The binder covers a surface of the HTH LytTR-type domain-containing protein from Cohnella where several strands meet a helix bearing leucines and acidic side chains. It is a 94-residue minibinder, with its first helix lying over the strands and its second running along the target's helix and a neighbouring strand. All structures and binding outcomes here come from prediction, with nothing measured.

Target sequence: MLLPLLNSRGEHRLLDVKEIVYLQTDGAGKMTIYSYDDEYKMISTVKDLSDLLQESGFVRTDRGTLVHPKRVETFDGILNIVKLRTRNGEVIAPVSGKAQKQIMSYLKSLREVKMDEE

Starting binder: HARRAALRMKRAIQRSARKMVRVALESLGPNGTPREIKAYARIINRQLKHAGRTLKRFAEENGLSPEDFNVKFADDGDDDFDDDDELVFYFDDQ

Predicted complex (target, then binder):
Amino acid sequence: MLLPLLNSRGEHRLLDVKEIVYLQTDGAGKMTIYSYDDEYKMISTVKDLSDLLQESGFVRTDRGTLVHPKRVETFDGILNIVKLRTRNGEVIAPVSGKAQKQIMSYLKSLREVKMDEE
Amino acid sequence: HARRAALRMKRAIQRSARKMVRVALESLGPNGTPREIKAYARIINRQLKHAGRTLKRFAEENGLSPEDFNVKFADDGDDDFDDDDELVFYFDDQ
């Protein structure tokens, strides 16, 4: 699935959703999308991206945050955060109390699949 | 100088609109759900509306008439359709 991004000059680019680690809103309607190598900006909402990316396995961990569970290295249930890896190092994203059980379930499921493929 | 830049932006937005719709249809395929179709349409339209507003603001700031730089979509109505759950991709060729 390709996510189209449009800049202020009317130029587009296409981002493969498999490259996305996580994304967050800045609270002013601008989304930042983080891949392992880069970050991208777009005008959108977390709801619209959640509705689109849900079938690709993305989880809404917080009001302003979507994560790809396959990119989560660690979940810390005391701090209510997930830790993810980018080229620039470890990054932290928040997890709401409502999302905690859901993200733990996804991580358990993914670890079972990964162990079979290794 | 400014007029040429504004015309380039207008043409780029129109070209990008056609490409983004085509990509959305290809990515969803024949079995795209109404939720996915609606989300794609909203994502594309929000970005296009923002770019159109940016173009009009650029025109005004440079002493141009913003009415000369409308970006038209093939939109057969305003945002008040009966079917809020049915979104159709539109664009208007110039």
């Amino acid at each position: 699935m390709l996510l189209p991004l449009l800049n202020s000059r009317g130029e587009h680019r296409l981002l493969d959703v498999k490259e996305i680690v996580y994304l967050q809103t800045d609270g002013a309607g601008k989304m930042t999308i983080y891949s392992y190598d880069d970050e991208y900006k777009m005008i959108s909402t977390v709801k619209d991206l959640s509705d689109l990316l849900q079938e690709s396995g993305f989880v809404r961990t917080d009001r302003g945050t979507l994560v790809h569970p396959k990119r989560v290295e660690t979940f810390d249930g005391i701090l209510n955060i997930v830790k993810l890896r980018t080229r620039n190092g470890e990054v932290i994203a928040p997890v709401s109390g409502k999302a905690q059980k859901q993200i733990m379930s996804y991580l358990k499921s993914l670890r079972e699949v990964k162990m079979d493929e290794e | 100088h400014a007029r040429r830049a504004a015309l380039r932006m207008k043409r780029a937005i129109q070209r990008s609109a056609r490409k983004m719709v085509r990509v959305a249809l290809e990515s969803l395929g024949p079995n795209g759900t109404p939720r996915e179709i609606k989300a794609y349409a909203r994502i594309i339209n929000r970005q296009l509306k923002h770019a159109g507003r940016t173009l009009k603001r650029f025109a005004e700031e440079n002493g141009l008439s913003p009415e000369d730089f409308n970006v038209k979509f093939a939109d057969d109505g305003d945002d008040d359709f009966d079917d809020d759950d049915e979104l159709v991709f539109y664009f208007d060729d110039q």

Every mutation is in the binder, and each mutant is built on and compared with the best design so far.

## Mutant 1

With Lys19→Ala, the predicted interface is likely better than that of the starting design. Both side chains rest against the target's His12 from the first helix, so a methyl group is enough to keep this contact. Binder Ser16 gains a hydrogen bond to the His12 backbone, suggesting a closer fit, although binder Arg42 now sits near the target's like-charged Lys47. Ala19 is carried forward.

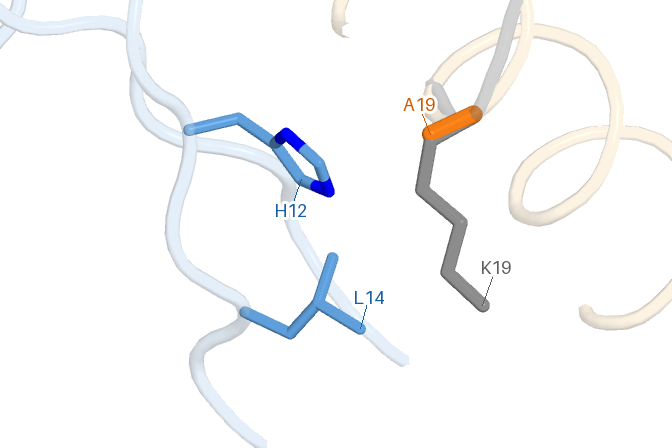
Lys19→Ala beside the target's His12 and Leu14, with the old side chain gray, the new one orange and target residues blue. Throughout, dashed lines are the polar contacts of just the one model drawn; the description keeps to bonds found in a majority of the models.

## Mutant 2

Glu36→Lys + Ile43→Tyr is expected to weaken binding greatly. In the second helix, Glu36 lies against the target's Glu55, and Ile43 nestles among its Asp48, Leu49 and Leu52. The mutant has no reliable predicted placement. Lysine should suit an acidic neighbour, so crowding by tyrosine is my suspicion, but the two are not separated. Neither is kept.

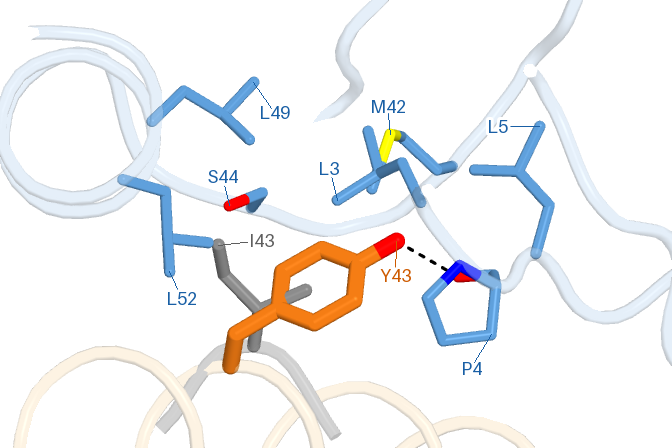
Ile43→Tyr among target residues including Pro4, Met42, Leu49 and Leu52.

## Mutant 3

I read Ala19→Gln + Leu48→Trp as a large predicted loss for binding. Beforehand, Ala19 touches the target's His12 and Leu48, in the second helix, only grazes its Leu6. Afterwards the complex cannot be modelled with confidence. Both replacements add bulk, and either could hold the helices off the strands. Both are dropped.

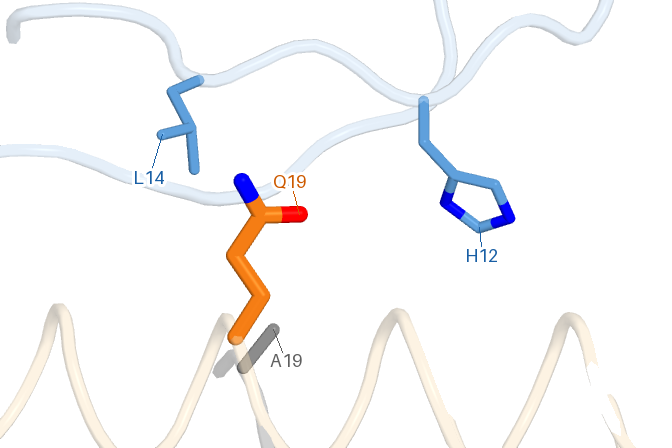
Ala19→Gln near the target's His12 and Leu14.

## Mutant 4

Given Ala39→Asp, the binder is predicted to bind far worse. Ala39, in the second helix, fits against the target's Asp51 and Leu52, and no dependable binding arrangement emerges once it is replaced. A carboxylate here would probably be partly buried against leucine and repelled by the nearby aspartates. Alanine stays.

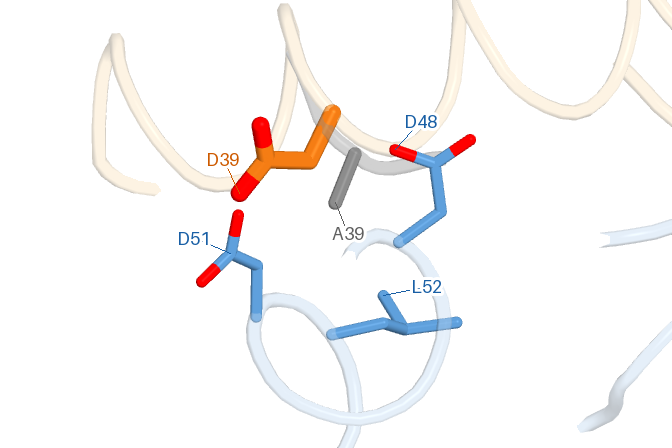
Ala39→Asp laid onto the earlier design's pose, with the target's Asp48, Asp51 and Leu52.

## Mutant 5

With Ser16→Gly + Glu36→Gln, the modelled binder holds the target less well. Ser16, in the first helix, hydrogen bonds to the target's His12 and to the backbone of Gly10 and His12. Glycine loses these bonds and barely reaches the surface, while Gln36 keeps the contact with target Glu55. Binder Met20 also leaves His12, and new contacts elsewhere do not compensate. The missing hydroxyl seems the likelier cause. This pair is not kept.

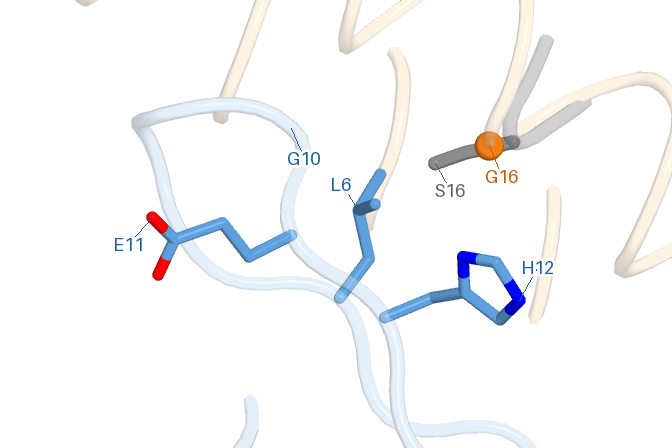
Ser16→Gly facing the target's Leu6, Gly10, Glu11 and His12.

## Mutant 6

Swap in Met9→Asp + Gln47→Tyr and the predicted result is a much weaker binder. Met9, in the first helix, only brushes the target's Ser8 and Arg9. Gln47, in the second, hydrogen bonds to the backbone of the target's Pro4 and Leu6. The mutant's position on the target is uncertain. Tyrosine could hardly reproduce the amide's paired bonds, though Asp9 may also contribute. Both are discarded.

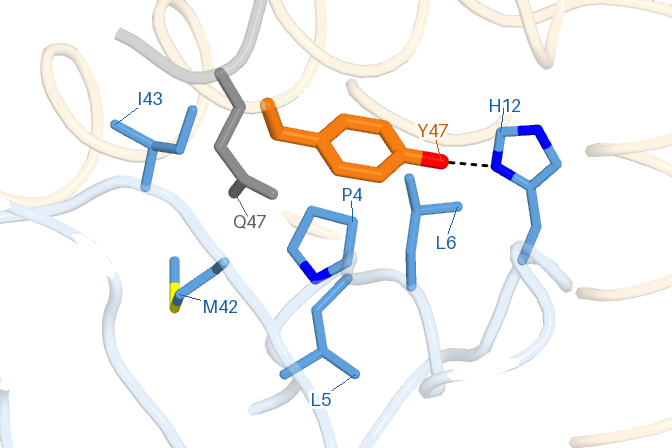
Gln47→Tyr with target residues including Pro4, Leu5, Leu6 and Met42.

## Mutant 7

The modelled interface with Ser27→Gln + Glu36→Gln is likely better than that of the best design so far. Gln27, in the first helix, retains serine's contact with the target's Met1 and its hydrogen bond to the Leu2 backbone, and adds packing against Leu2. Gln36 still lies against the target's Glu55, now without a like charge. Extra packing and reduced repulsion are both plausible, and neither can take sole credit. Both are carried forward.

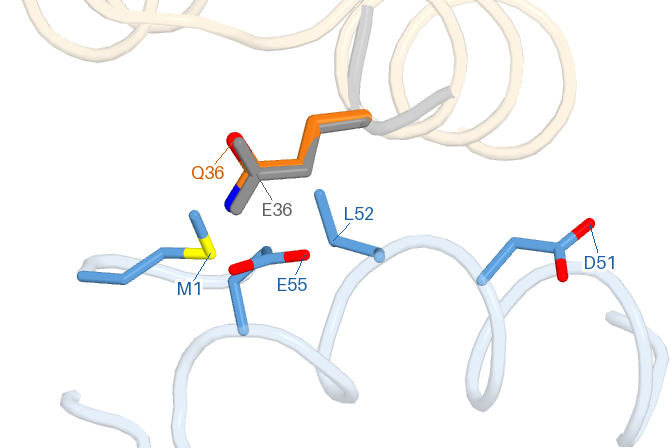
Glu36→Gln near the target's Met1, Asp51, Leu52 and Glu55.

## Mutant 8

Arg35→Leu + Arg46→His is expected to weaken binding sharply. In the second helix, Arg35 meets the target's Asp51 and hydrogen bonds to Gln54. Arg46 stretches across the target's Ile43, Ser44 and Thr45 and forms a salt bridge with Asp48. No trustworthy complex is predicted for the mutant, possibly because two positive charges are gone from opposite an acidic helix. Both arginines stay.

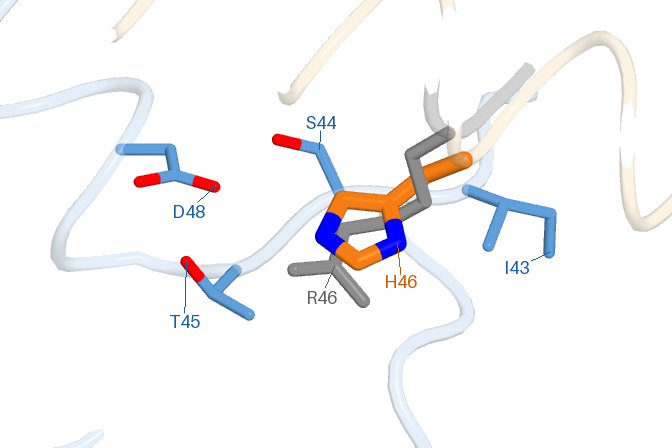
Arg46→His beside the target's Ile43, Ser44, Thr45 and Asp48.

## Mutant 9

To my eye, Val23→Thr + Arg35→Lys makes little difference to predicted binding. Threonine, shaped much like valine, preserves the first helix's contact with the target's Leu14. Lys35 gives up the hydrogen bond to the target's Gln54 but forms a salt bridge with Asp51, perhaps an even trade. Neither is adopted.

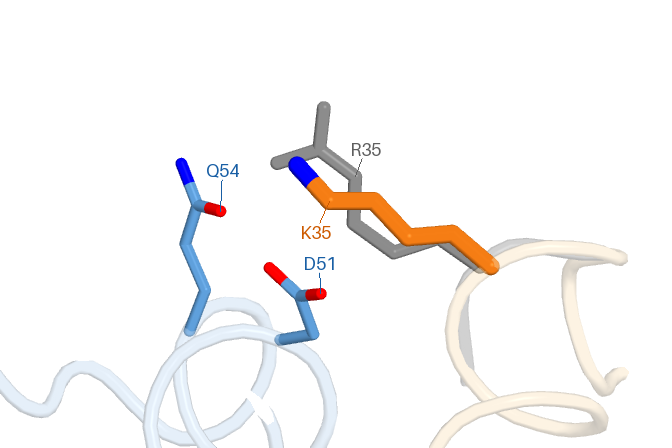
Arg35→Lys with the target's Asp51 and Gln54.

## Mutant 10

If the binder receives Ala12→Leu + Ala51→Met, it is expected to bind much worse. Ala12, in the first helix, sits on the target's Gly10, and Ala51, in the second, just reaches its Leu6. The mutant cannot be placed confidently. Either larger side chain might disturb the fit, but the contacts do not say which. Both alanines remain.

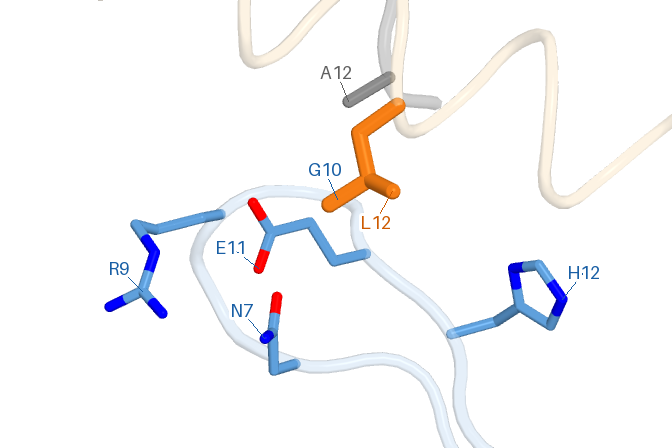
Ala12→Leu laid onto the earlier design's pose, near target residues including Arg9, Gly10 and Glu11.

## Mutant 11

With Ser16→Ala + Arg46→Glu, the predicted grip is far poorer. Ala16 still touches the target's His12 but makes none of serine's hydrogen bonds. Glu46 loses the salt bridge with the target's Asp48 and keeps only a glancing contact with its Ile43. Lost bonding and a negative charge near Asp48 could both matter. The pair is rejected.

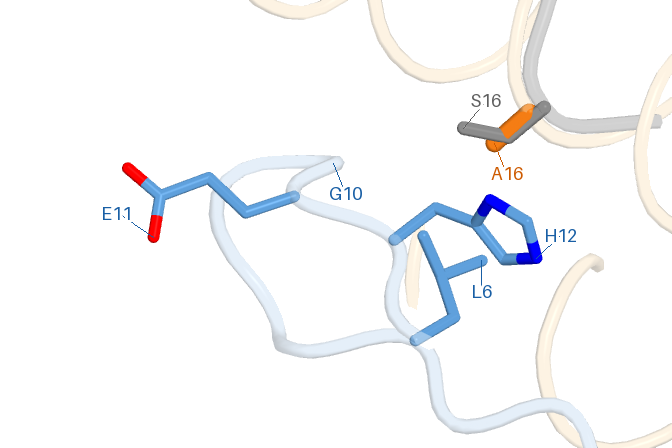
Ser16→Ala opposite the target's Leu6, Gly10, Glu11 and His12.

## Mutant 12

Put in Arg46→Lys + Leu48→Ser and the binder is predicted to end up much weaker. Lys46 keeps the salt bridge with the target's Asp48 but loses the packing along its Ile43, Ser44 and Thr45. Ser48 no longer rests on target Leu6 and only skims His12. The first helix's contacts also shift toward target Glu11, with Ser16 losing its bond to Gly10. Keeping the charge is apparently insufficient when packing is lost at both positions. Neither is kept.

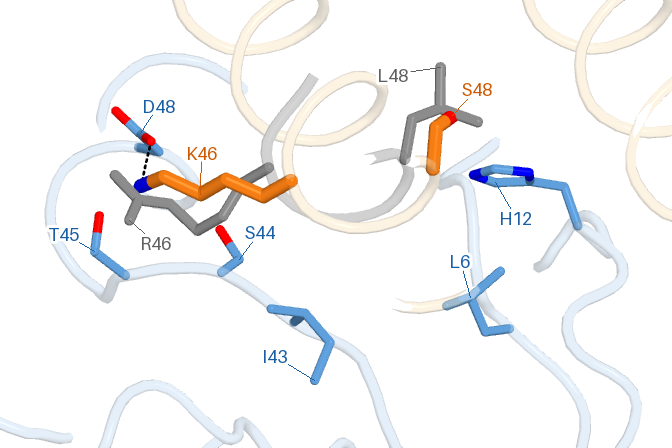
Arg46→Lys + Leu48→Ser with the target's Leu6, His12, Ile43, Ser44, Thr45 and Asp48.

## Mutant 13

With Arg35→Lys alone, the computed interface is likely on a par with that of the best design so far. Lysine keeps the contacts with the target's Asp51 and Gln54 and adds a salt bridge to Asp51, while binder Leu48 slips off target Leu6. Either long, positive side chain seems to serve here. Arg35 stays.

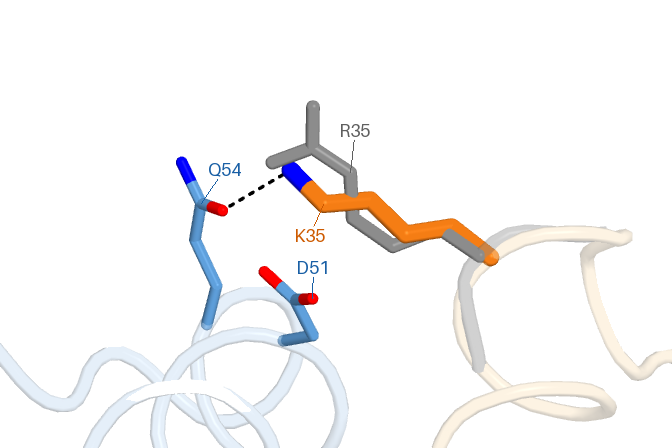
Arg35→Lys next to the target's Asp51 and Gln54.

## Mutant 14

Tyr40→Met + Phe73→Tyr is expected to improve binding. Met40, in the second helix, gives up tyrosine's hydrogen bond to the target's Leu2 backbone but still packs against Pro4 and Leu52, and binder Ile44 now reaches Pro4 too. Flexible methionine may let the helix settle onto this nonpolar patch. Position 73, in a loop, makes no lasting target contact before or after, though an indirect effect cannot be excluded. Both are carried forward.

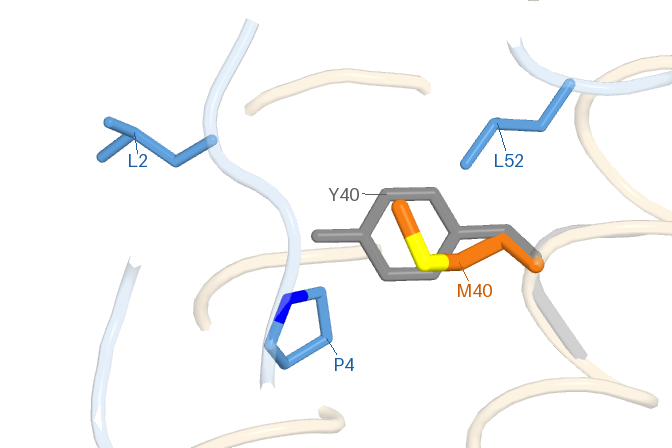
Tyr40→Met with the target's Leu2, Pro4 and Leu52.

## Mutant 15

I take Leu25→Lys + Arg35→Lys to be about neutral for predicted binding. Position 25, in the first helix, has no persistent target contact as either residue. Lys35 again adds a salt bridge with the target's Asp51 and retains the bond to Gln54, without evident benefit. Neither is taken up.

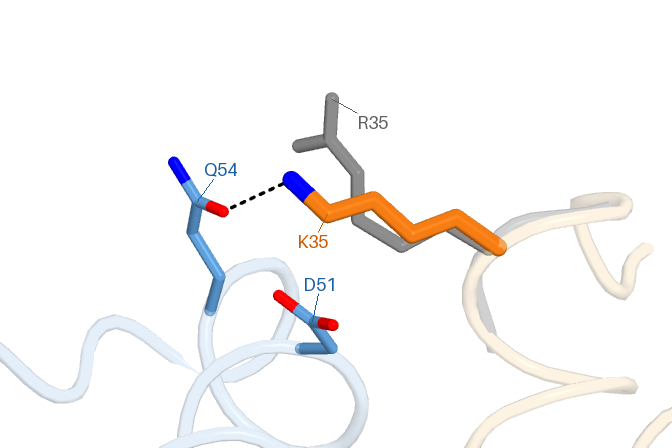
Arg35→Lys facing the target's Asp51 and Gln54.

## Mutant 16

Given Ala12→Gln + Ser16→Gly, the binder is predicted to bind worse. Gln12 keeps alanine's contact with the target's Gly10, but Gly16 again forfeits the hydrogen bonds to Gly10 and His12. Binder Met9 and Met20 lose the target's Arg9 and His12 respectively, suggesting a loosened first helix despite a new contact between binder Thr54 and target Ser8. The pair is dropped.

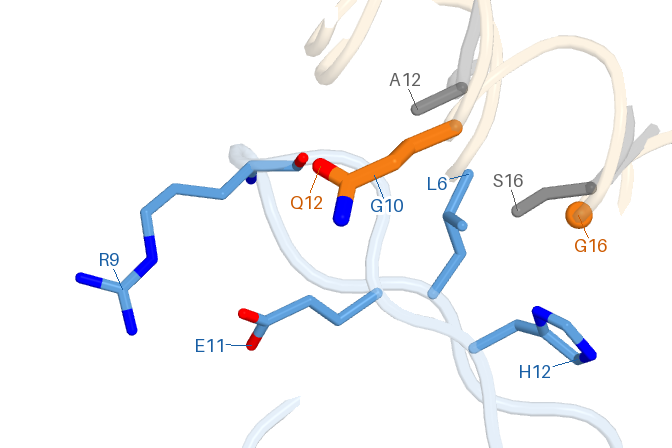
Ala12→Gln + Ser16→Gly with the target's Leu6, Arg9, Gly10, Glu11 and His12.

## Mutant 17

With Ala12→Gln alone, the modelled binder holds on about as well as before. Glutamine touches the target's Glu11 as well as Gly10, so this position has room for a longer side chain. This points to Ser16→Gly as the cause of the previous mutant's decline. Ala12 stays.

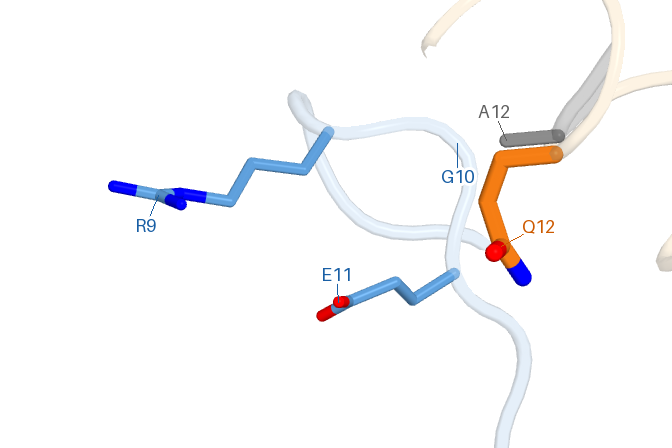
Ala12→Gln beside the target's Arg9, Gly10 and Glu11.

## Mutant 18

Swap in Met9→Trp + Ala12→Gln and predicted binding stays much like that of the best design so far. Tryptophan lies against the target's Arg9 as methionine does, and Gln12 again reaches Gly10 and Glu11. This edge of the interface seems to accept bulk without rewarding it. Neither is adopted.

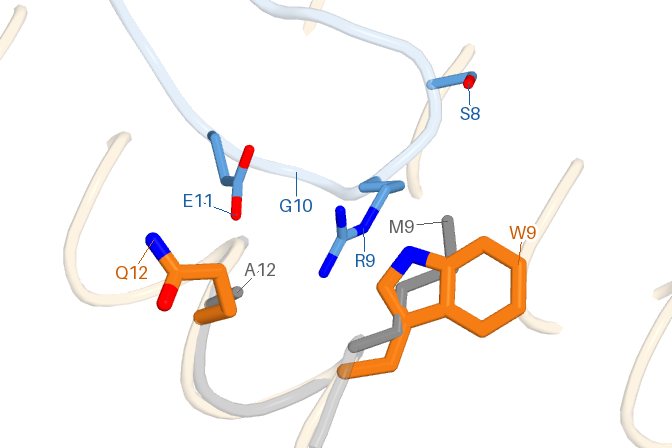
Met9→Trp + Ala12→Gln with the target's Ser8, Arg9, Gly10 and Glu11.

## The final design

The best design overall is mutant 14, carrying Lys19→Ala + Ser27→Gln + Glu36→Gln + Tyr40→Met + Phe73→Tyr. It is predicted to bind far better than the starting design, and its interface is modelled with confidence.

Final binder: HARRAALRMKRAIQRSARAMVRVALEQLGPNGTPRQIKAMARIINRQLKHAGRTLKRFAEENGLSPEDFNVKYADDGDDDFDDDDELVFYFDDQ

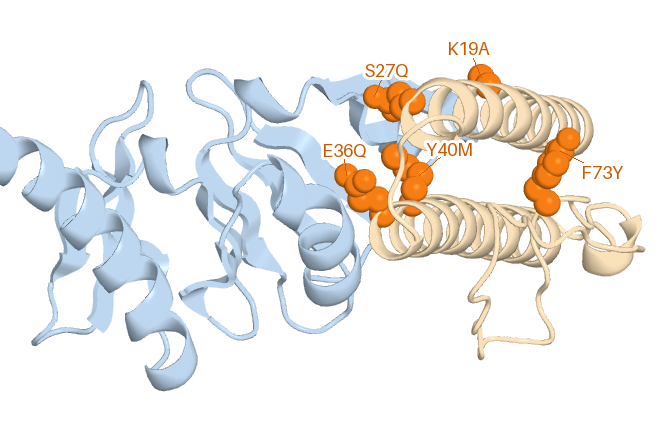
The whole final complex, with the target pale blue, the binder pale orange and side chains that differ from the start as orange spheres.

## What this target wants

Over the target's strands, the predictions favor serine at binder position 16, hydrogen bonding to Gly10 and His12, and a small alanine at 19. The best design also reaches the target's backbone through Gln27 and Gln47, and covers its nonpolar Pro4, Leu6, Leu49 and Leu52 with Met20, Met40, Ile43, Ile44 and Leu48.

Opposite the target's acidic helix, the predictions favor arginine at binder position 46 for both charge and packing, arginine or lysine at 35, and alanine at 39. Neutral glutamine at 36 appears suitable, though it is only tested alongside other mutations. Binder positions 9, 12, 23 and 25 accept some substitutions without predicted gain.

The clearest things to avoid are aspartate at binder position 39 and loss of the Ser16 hydroxyl. Large aromatics at 43, 47 or 48, replacements for Arg46, serine at 48, and Leu12 with Met51 also accompany large predicted losses, but only in double mutants, so their individual effects remain uncertain.